User: The target is a bacterial HepT-like domain-containing protein: MDKGAFAVLEAELRARAWDISRIGGRIEERLDTFAHSAEGVDSMGYQLHNLYGAFEQLFEEVARFFENQIDEARYHADMIRRMQLEIEGIRPALLAAETASDLDELRRFRHLFRHAYTADLDSDKVADLAAKAVCIQRDFAQDFERFLALLRPE

The starting design is a 68-residue minibinder: MPLTPRAEDLLQLAKFRQQQIEEVTREIRAAERSPSATAEELAGLRRDRRFYRKAYRIAMRWFRRLLA

A model of the two together, with the target as the first chain:
């Protein structure tokens, strides 16, 4: 990869990773207290929605940078699966399989939060997902640094 | 006058729901003008708007309670 192109990509992706880390920190700070009230559960649901949104922004940056060259008619995988796959001659895999599996759960929650009008968030399920989200963010940080190391020009 | 973290969280949630109301209202108006929009599609959009409005009111009620 061209050295200048990598420097721009790295800067953009690190900005998106910073957004993920900030939201993960907010979730972690609230883990012990959010379930004490209905508004706390709703607010945590919003933080979980935002967390996947931040991951999605990073994935879209990766896709835009590398995958514009791919014939869209031949490539139909969803975003999380695309980030799990090495694309030969183009880019390494971004996500480890475990990270991708956990992100799919977070994605399903975000969709529910945005589009469902069933009112009552299950506080136990929100608590379980919030704890998992902290681990996801930490595991992703490792996946992300591996991805950049594989791309870094000599 | 800085907001507490709990109050800030609720204010941001309320703003998100307000944006959803605005987006779905634009979709409803577009569907009302479209000859191809079905009654089922329009009813679905109106149901969504009712939910977003209720969610907005709940978030704002809690936000105001934290300011009191």
């Amino acid at each position: 990869m061209d050295k200048g192109a990598f420097a721009v990509l790295e800067a953009e992706l690190r900005a998106r990773a910073w957004d993920i880390s900030r939201i993960g920190g907010r979730i972690e700070e609230r883990l012990d207290t959010f379930a004490h009230s209905a508004e706390g559960v709703d607010s945590m649901g919003y933080q979980l929605h935002n967390l996947y949104g931040a991951f999605e922004q990073l994935f879209e940056e990766v896709a835009r940078f590398f995958e514009n060259q791919i014939d869209e008619a031949r490539y139909h995988a969803d975003m999380i699966r695309r980030m799990q796959l090495e694309i030969e001659g183009i880019r390494p895999a971004l996500l480890a399989a475990e990270t991708a599996s956990d992100l799919d759960e977070l994605r399903r929650f975000r969709h529910l939060f945005r589009h469902a009008y069933t009112a009552d968030l299950d506080s136990d399920k929100v608590a379980d997902l919030a704890a998992k989200a902290v681990c996801i963010q930490r595991d992703f940080a490792q996946d992300f640094e591996r991805f950049l190391a594989l791309l870094r020009p000599e | 006058m800085p907001l507490t973290p709990r109050a800030e969280d609720l204010l941001q949630l309320a703003k998100f729901r307000q944006q959803q109301i605005e987006e779905v209202t634009r979709e409803i108006r577009a569907a009302e003008r479209s000859p191809s929009a079905t009654a089922e599609e329009l009813a679905g959009l109106r149901r969504d708007r009712r939910f977003y409005r209720k969610a907005y009111r709940i978030a704002m009620r809690w936000f105001r309670r934290l300011l009191a």

Where do they meet?

Expert: All structures and binding outcomes here come from computation, not experiment. The binder's first helix lies across target Asp42, Tyr46, His49 and Phe113, with salt bridges to Arg26, Arg30 and Glu39. Its second helix touches target Glu39, Ala116 and Tyr117.

User: Is the R17K variant better, worse or the same as the start for binding?

Expert: Worse, by prediction. Binder Arg17, in the first helix, rests against target Phe113 and hydrogen-bonds to its backbone. Lysine yields no reliable pose, suggesting that positive charge alone cannot replace arginine's reach and hydrogen-bonding geometry. The start remains the current lead.

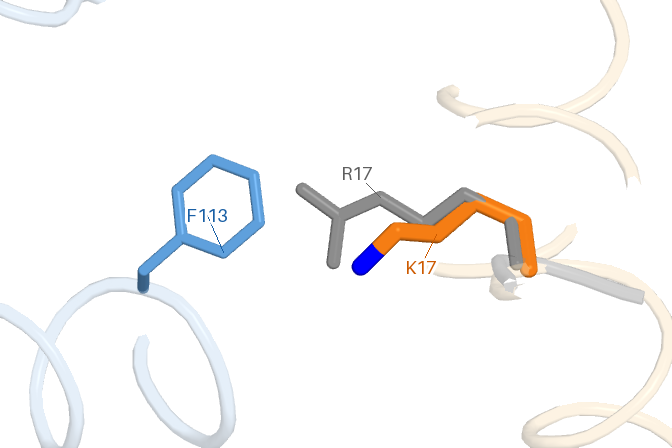
R17K overlaid on the earlier pose, with the old side chain gray, the new one orange and target Phe113 blue. Each close-up shows one of several predicted models, with close polar atoms joined by dashes; the text follows the consensus of the predictions, so the two can differ.

User: For R6W, which direction does binding move?

Expert: Neither way, as modelled. The first helix trades Arg6's salt bridge with target Glu39 for tryptophan packing against Arg30, Phe34, Gly40 and Ser43. The gains and losses may cancel, and the edit is not kept.

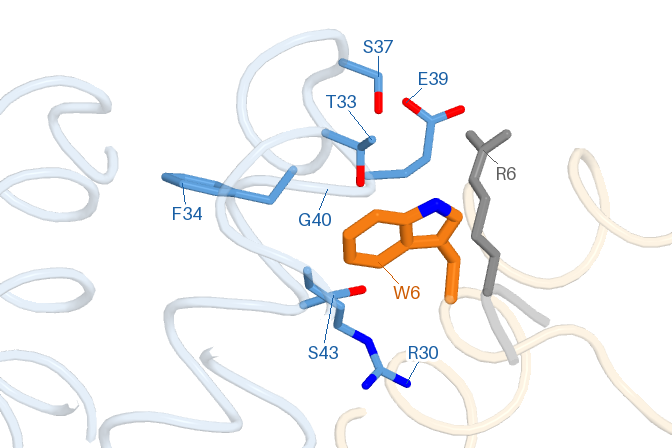
R6W among target Arg30, Phe34, Glu39, Gly40 and Ser43.

User: Would swapping the current lead for I58R improve our hit?

Expert: Yes, a predicted improvement. Binder Ile58, in the second helix, only grazes target Asp42, whereas the longer, positive arginine forms a salt bridge with it, which probably explains the gain. Binder Asp9 also gains a hydrogen bond to target Ser43. I58R is carried forward.

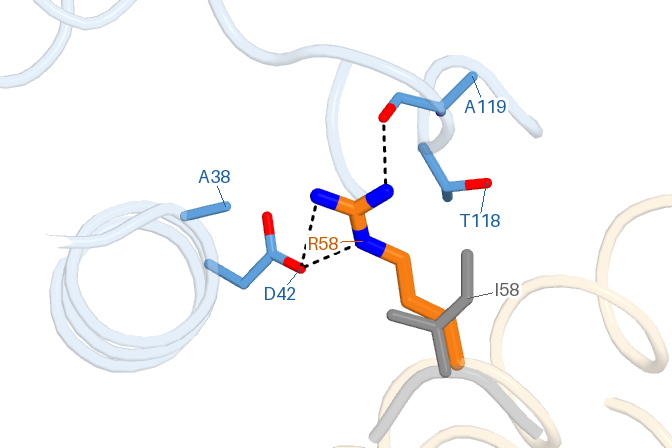
I58R with target Ala38, Asp42, Thr118 and Ala119.

User: Does the F16M variant still hold onto the target as well?

Expert: Yes, and it is predicted to hold far better. In the first helix, methionine keeps phenylalanine's contacts with target His49 and Phe113 but gives up Tyr46 and Arg114. Binder Arg17 gains a hydrogen bond to the target's Arg114 backbone, and binder Asp9 settles against target Ser43 and Gln47. A slimmer, flexible side chain may let the helix seat better. F16M joins the current lead.

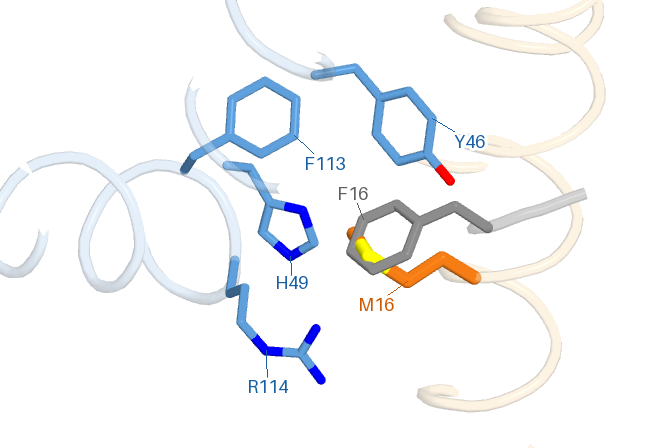
F16M with target Tyr46, His49, Phe113 and Arg114.

User: Would L13A count as affinity-maturing?

Expert: No, it sharply erodes predicted affinity. Binder Leu13, in the first helix, lies against target Tyr46 and Phe113. Alanine touches target Glu39 instead as the pose shifts, so leucine's hydrophobic bulk probably helps hold the binder in register.

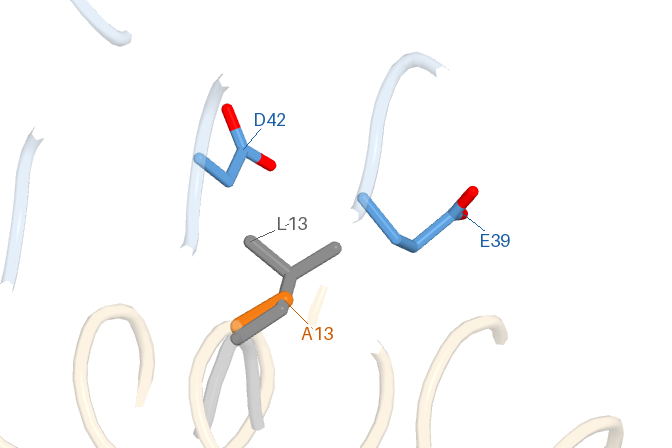
L13A near target Glu39 and Asp42, with the old binder overlaid on the new pose.

User: After L10Q, does the binder bind more or less avidly?

Expert: Apparently neither; computed binding looks unchanged. Leu10, in the first helix, only brushes target Glu39, Asp42 and Ser43. Glutamine leans on Glu39, and binder Arg6 gains a salt bridge there while losing target Ser37 and Gly40. This looks like an even trade, and Leu10 stays.

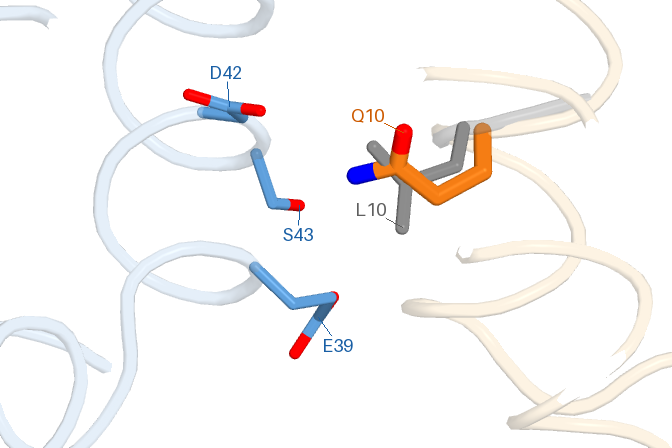
L10Q beside target Glu39, Asp42 and Ser43.

User: Is F51N better, worse or the same as the current lead?

Expert: About the same, by prediction. Phe51, in the second helix, covers the target from Arg114 to Thr118. Asparagine only skims Ala116 and Tyr117, and binder Tyr52 loses its hydrogen bond to target His115. The contacts don't explain why this costs so little. Phe51 stays.

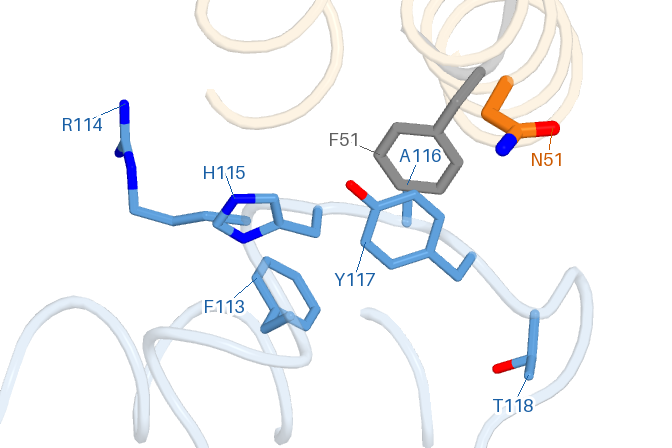
F51N alongside target Phe113 through Thr118.

User: Which way does binding go with Q12I?

Expert: Steeply downward, as modelled. Gln12, in the first helix, rests on target Tyr46, and with isoleucine the binder cannot be placed reliably. A branched, nonpolar side chain may fit poorly here.

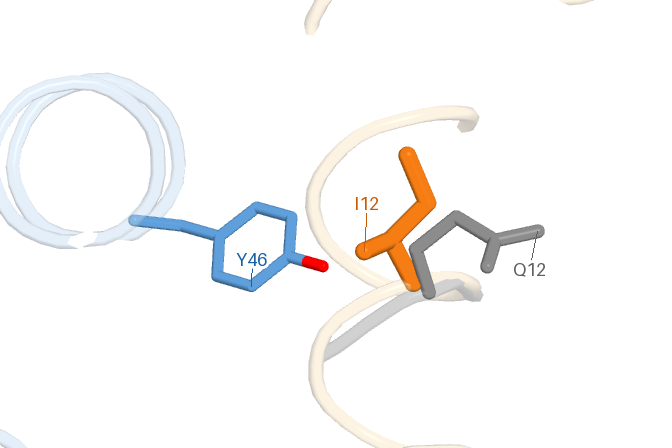
Q12I overlaid on the earlier pose beside target Tyr46.

User: Would switching to W62K improve the hit?

Expert: No, a large predicted setback. Trp62, in the second helix, covers target Ala38, Glu39 and Asp42 and hydrogen-bonds to Asp42. Lysine gives no dependable pose despite the nearby acids, suggesting that the broad ring matters more than a complementary charge.

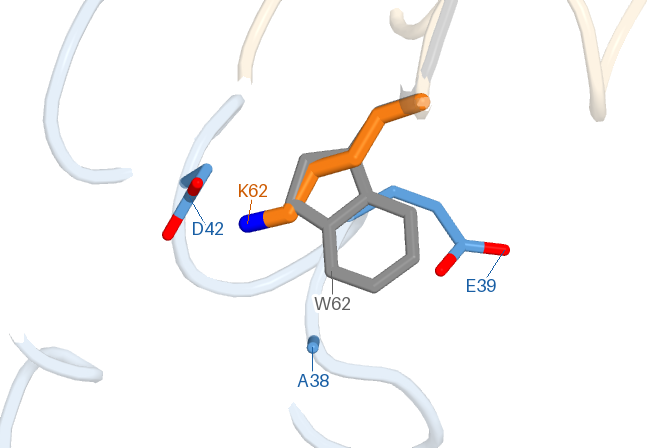
W62K overlaid on the earlier pose with target Ala38, Glu39 and Asp42.

User: Does D9E hold on as well as the current lead?

Expert: No, it is expected to hold far less well. In the first helix, glutamate keeps Asp9's salt bridge to target Arg30 and hydrogen bonds to Ser43 and Gln47, but loses the packing against Ser43 and Tyr46. Binder Arg6 also loses target Ser37 and Gly40. The extra methylene may strain a closely spaced polar network.

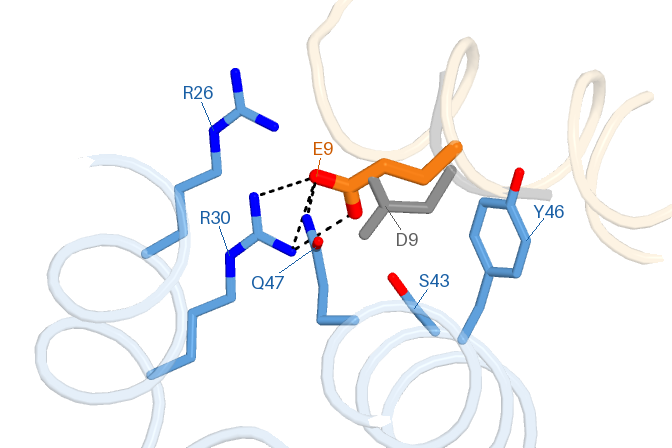
D9E with target Arg26, Arg30, Ser43, Tyr46 and Gln47.

User: Is L10K an affinity-maturing edit?

Expert: No, predicted affinity falls steeply. Binder Leu10's light contact with target Glu39, Asp42 and Ser43 gives way to an uncertain pose. Glutamine is tolerated here and the nearby acids might have welcomed lysine, so the contacts leave this unexplained.

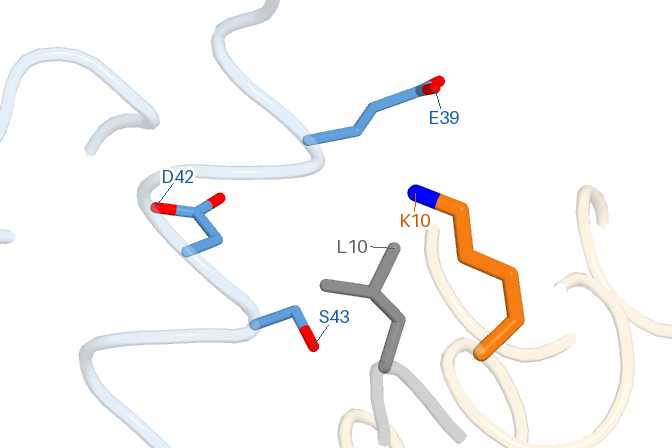
L10K near target Glu39, Asp42 and Ser43.

User: After P35S, is binding more or less avid?

Expert: Neither, the prediction suggests. Binder position 35 sits in a loop, where neither proline nor serine makes lasting contact with the target. The edit is not kept.

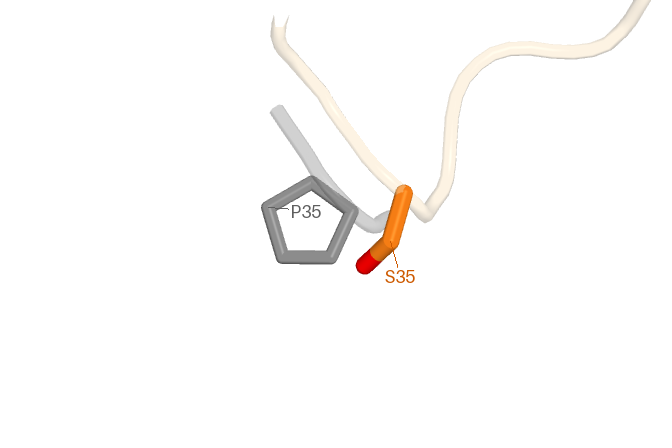
P35S, with no target residue close enough to draw.

User: Is L13Y better, worse or the same?

Expert: Far worse, as computed. Binder Leu13 fits against target Tyr46 and Phe113, while tyrosine leaves no trustworthy pose. Since alanine also fares badly, this spot seems to need a medium-sized hydrophobic side chain.

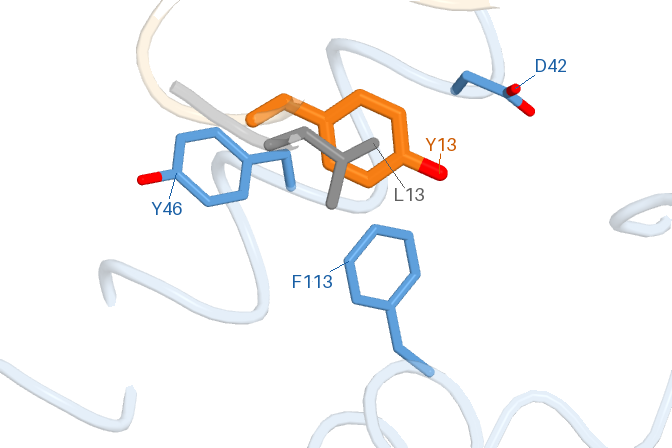
L13Y with target Asp42, Tyr46 and Phe113.

User: In which direction does R17Y move binding?

Expert: Sharply downward, by prediction. Tyrosine keeps the hydrogen bond to the target's Phe113 backbone and touches Ala116, but loses the bond to Arg114. Binder Tyr52 also loses its hydrogen bond to target His115, and binder Arg58 a salt bridge to target Asp120. Together with R17K, this suggests that arginine's guanidinium group particularly suits this stretch of backbone.

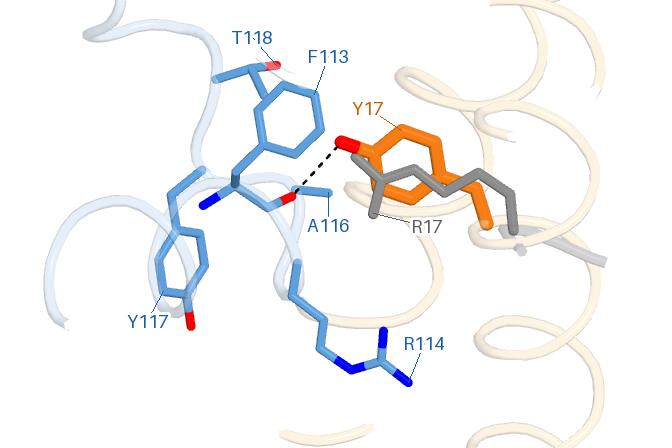
R17Y with target Phe113, Arg114, Ala116 and Tyr117.

User: Would replacing the current lead with R6H improve the hit?

Expert: Yes, an expected improvement. In the current lead, Arg6 hydrogen-bonds to target Ser37 and touches Glu39 and Gly40. Histidine nestles against target Arg30, Phe34, Gly40 and Ser43, and hydrogen-bonds to Thr33 and Ser43. Tryptophan reaches the same patch without benefit, albeit in an earlier design, so these hydrogen bonds may make the difference. The backbone of binder Pro5 also gains a hydrogen bond to target Arg30, and binder Arg65 pairs with target Glu39. R6H is carried forward.

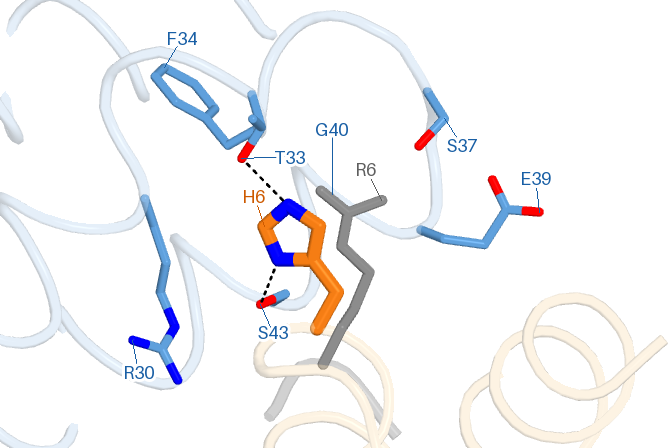
R6H among target Arg30, Thr33, Phe34, Ser37, Gly40 and Ser43.

User: With His6 in place, does D9E hold on as well as the current lead?

Expert: No, its predicted hold is far weaker. Glutamate forms salt bridges with target Arg26 as well as Arg30, but loses Asp9's hydrogen bond to Gln47. Binder His6 loses target Thr33 and Phe34, and binder Pro5 its bond to target Arg30. Again, the longer side chain seems to unsettle its neighbours.

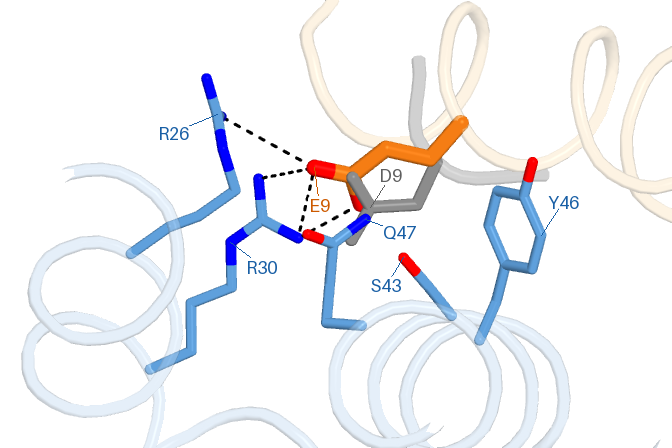
D9E beside target Arg26, Arg30, Ser43, Tyr46 and Gln47.

User: Which design comes out best overall?

Expert: The R6H/F16M/I58R variant, predicted to bind far better than the start, with a confidently modelled interface: MPLTPHAEDLLQLAKMRQQQIEEVTREIRAAERSPSATAEELAGLRRDRRFYRKAYRRAMRWFRRLLA

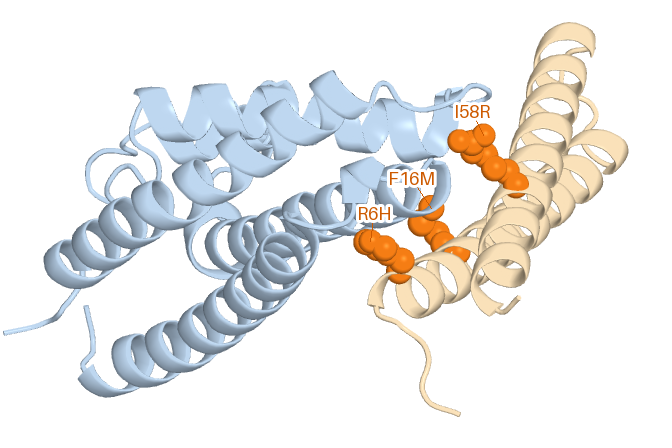
The whole complex, with the target pale blue, the binder pale orange and the R6H/F16M/I58R side chains as orange spheres.

User: What does this target want from a binder?

Expert: On the binder's first helix, the predictions favor compact polar residues, His6 and Asp9, against the target patch around Arg30 and Ser43. They favor Gln12 beside target Tyr46, moderately sized hydrophobic Leu13 and Met16 against target Tyr46, His49 and Phe113, and Arg17 bonding to the target backbone at Phe113 and Arg114. On the second helix, they favor a positive Arg58 reaching target Asp42 and Asp120, and Trp62's broad ring over target Ala38, Glu39 and Asp42.

Binder positions 10, 35 and 51 tolerate glutamine, serine and asparagine respectively, without gain. The predictions argue against lengthening Asp9, isoleucine at 12, a tiny or aromatic residue at 13, tyrosine at 17, and lysine at 10, 17 or 62, even where target acids lie close by.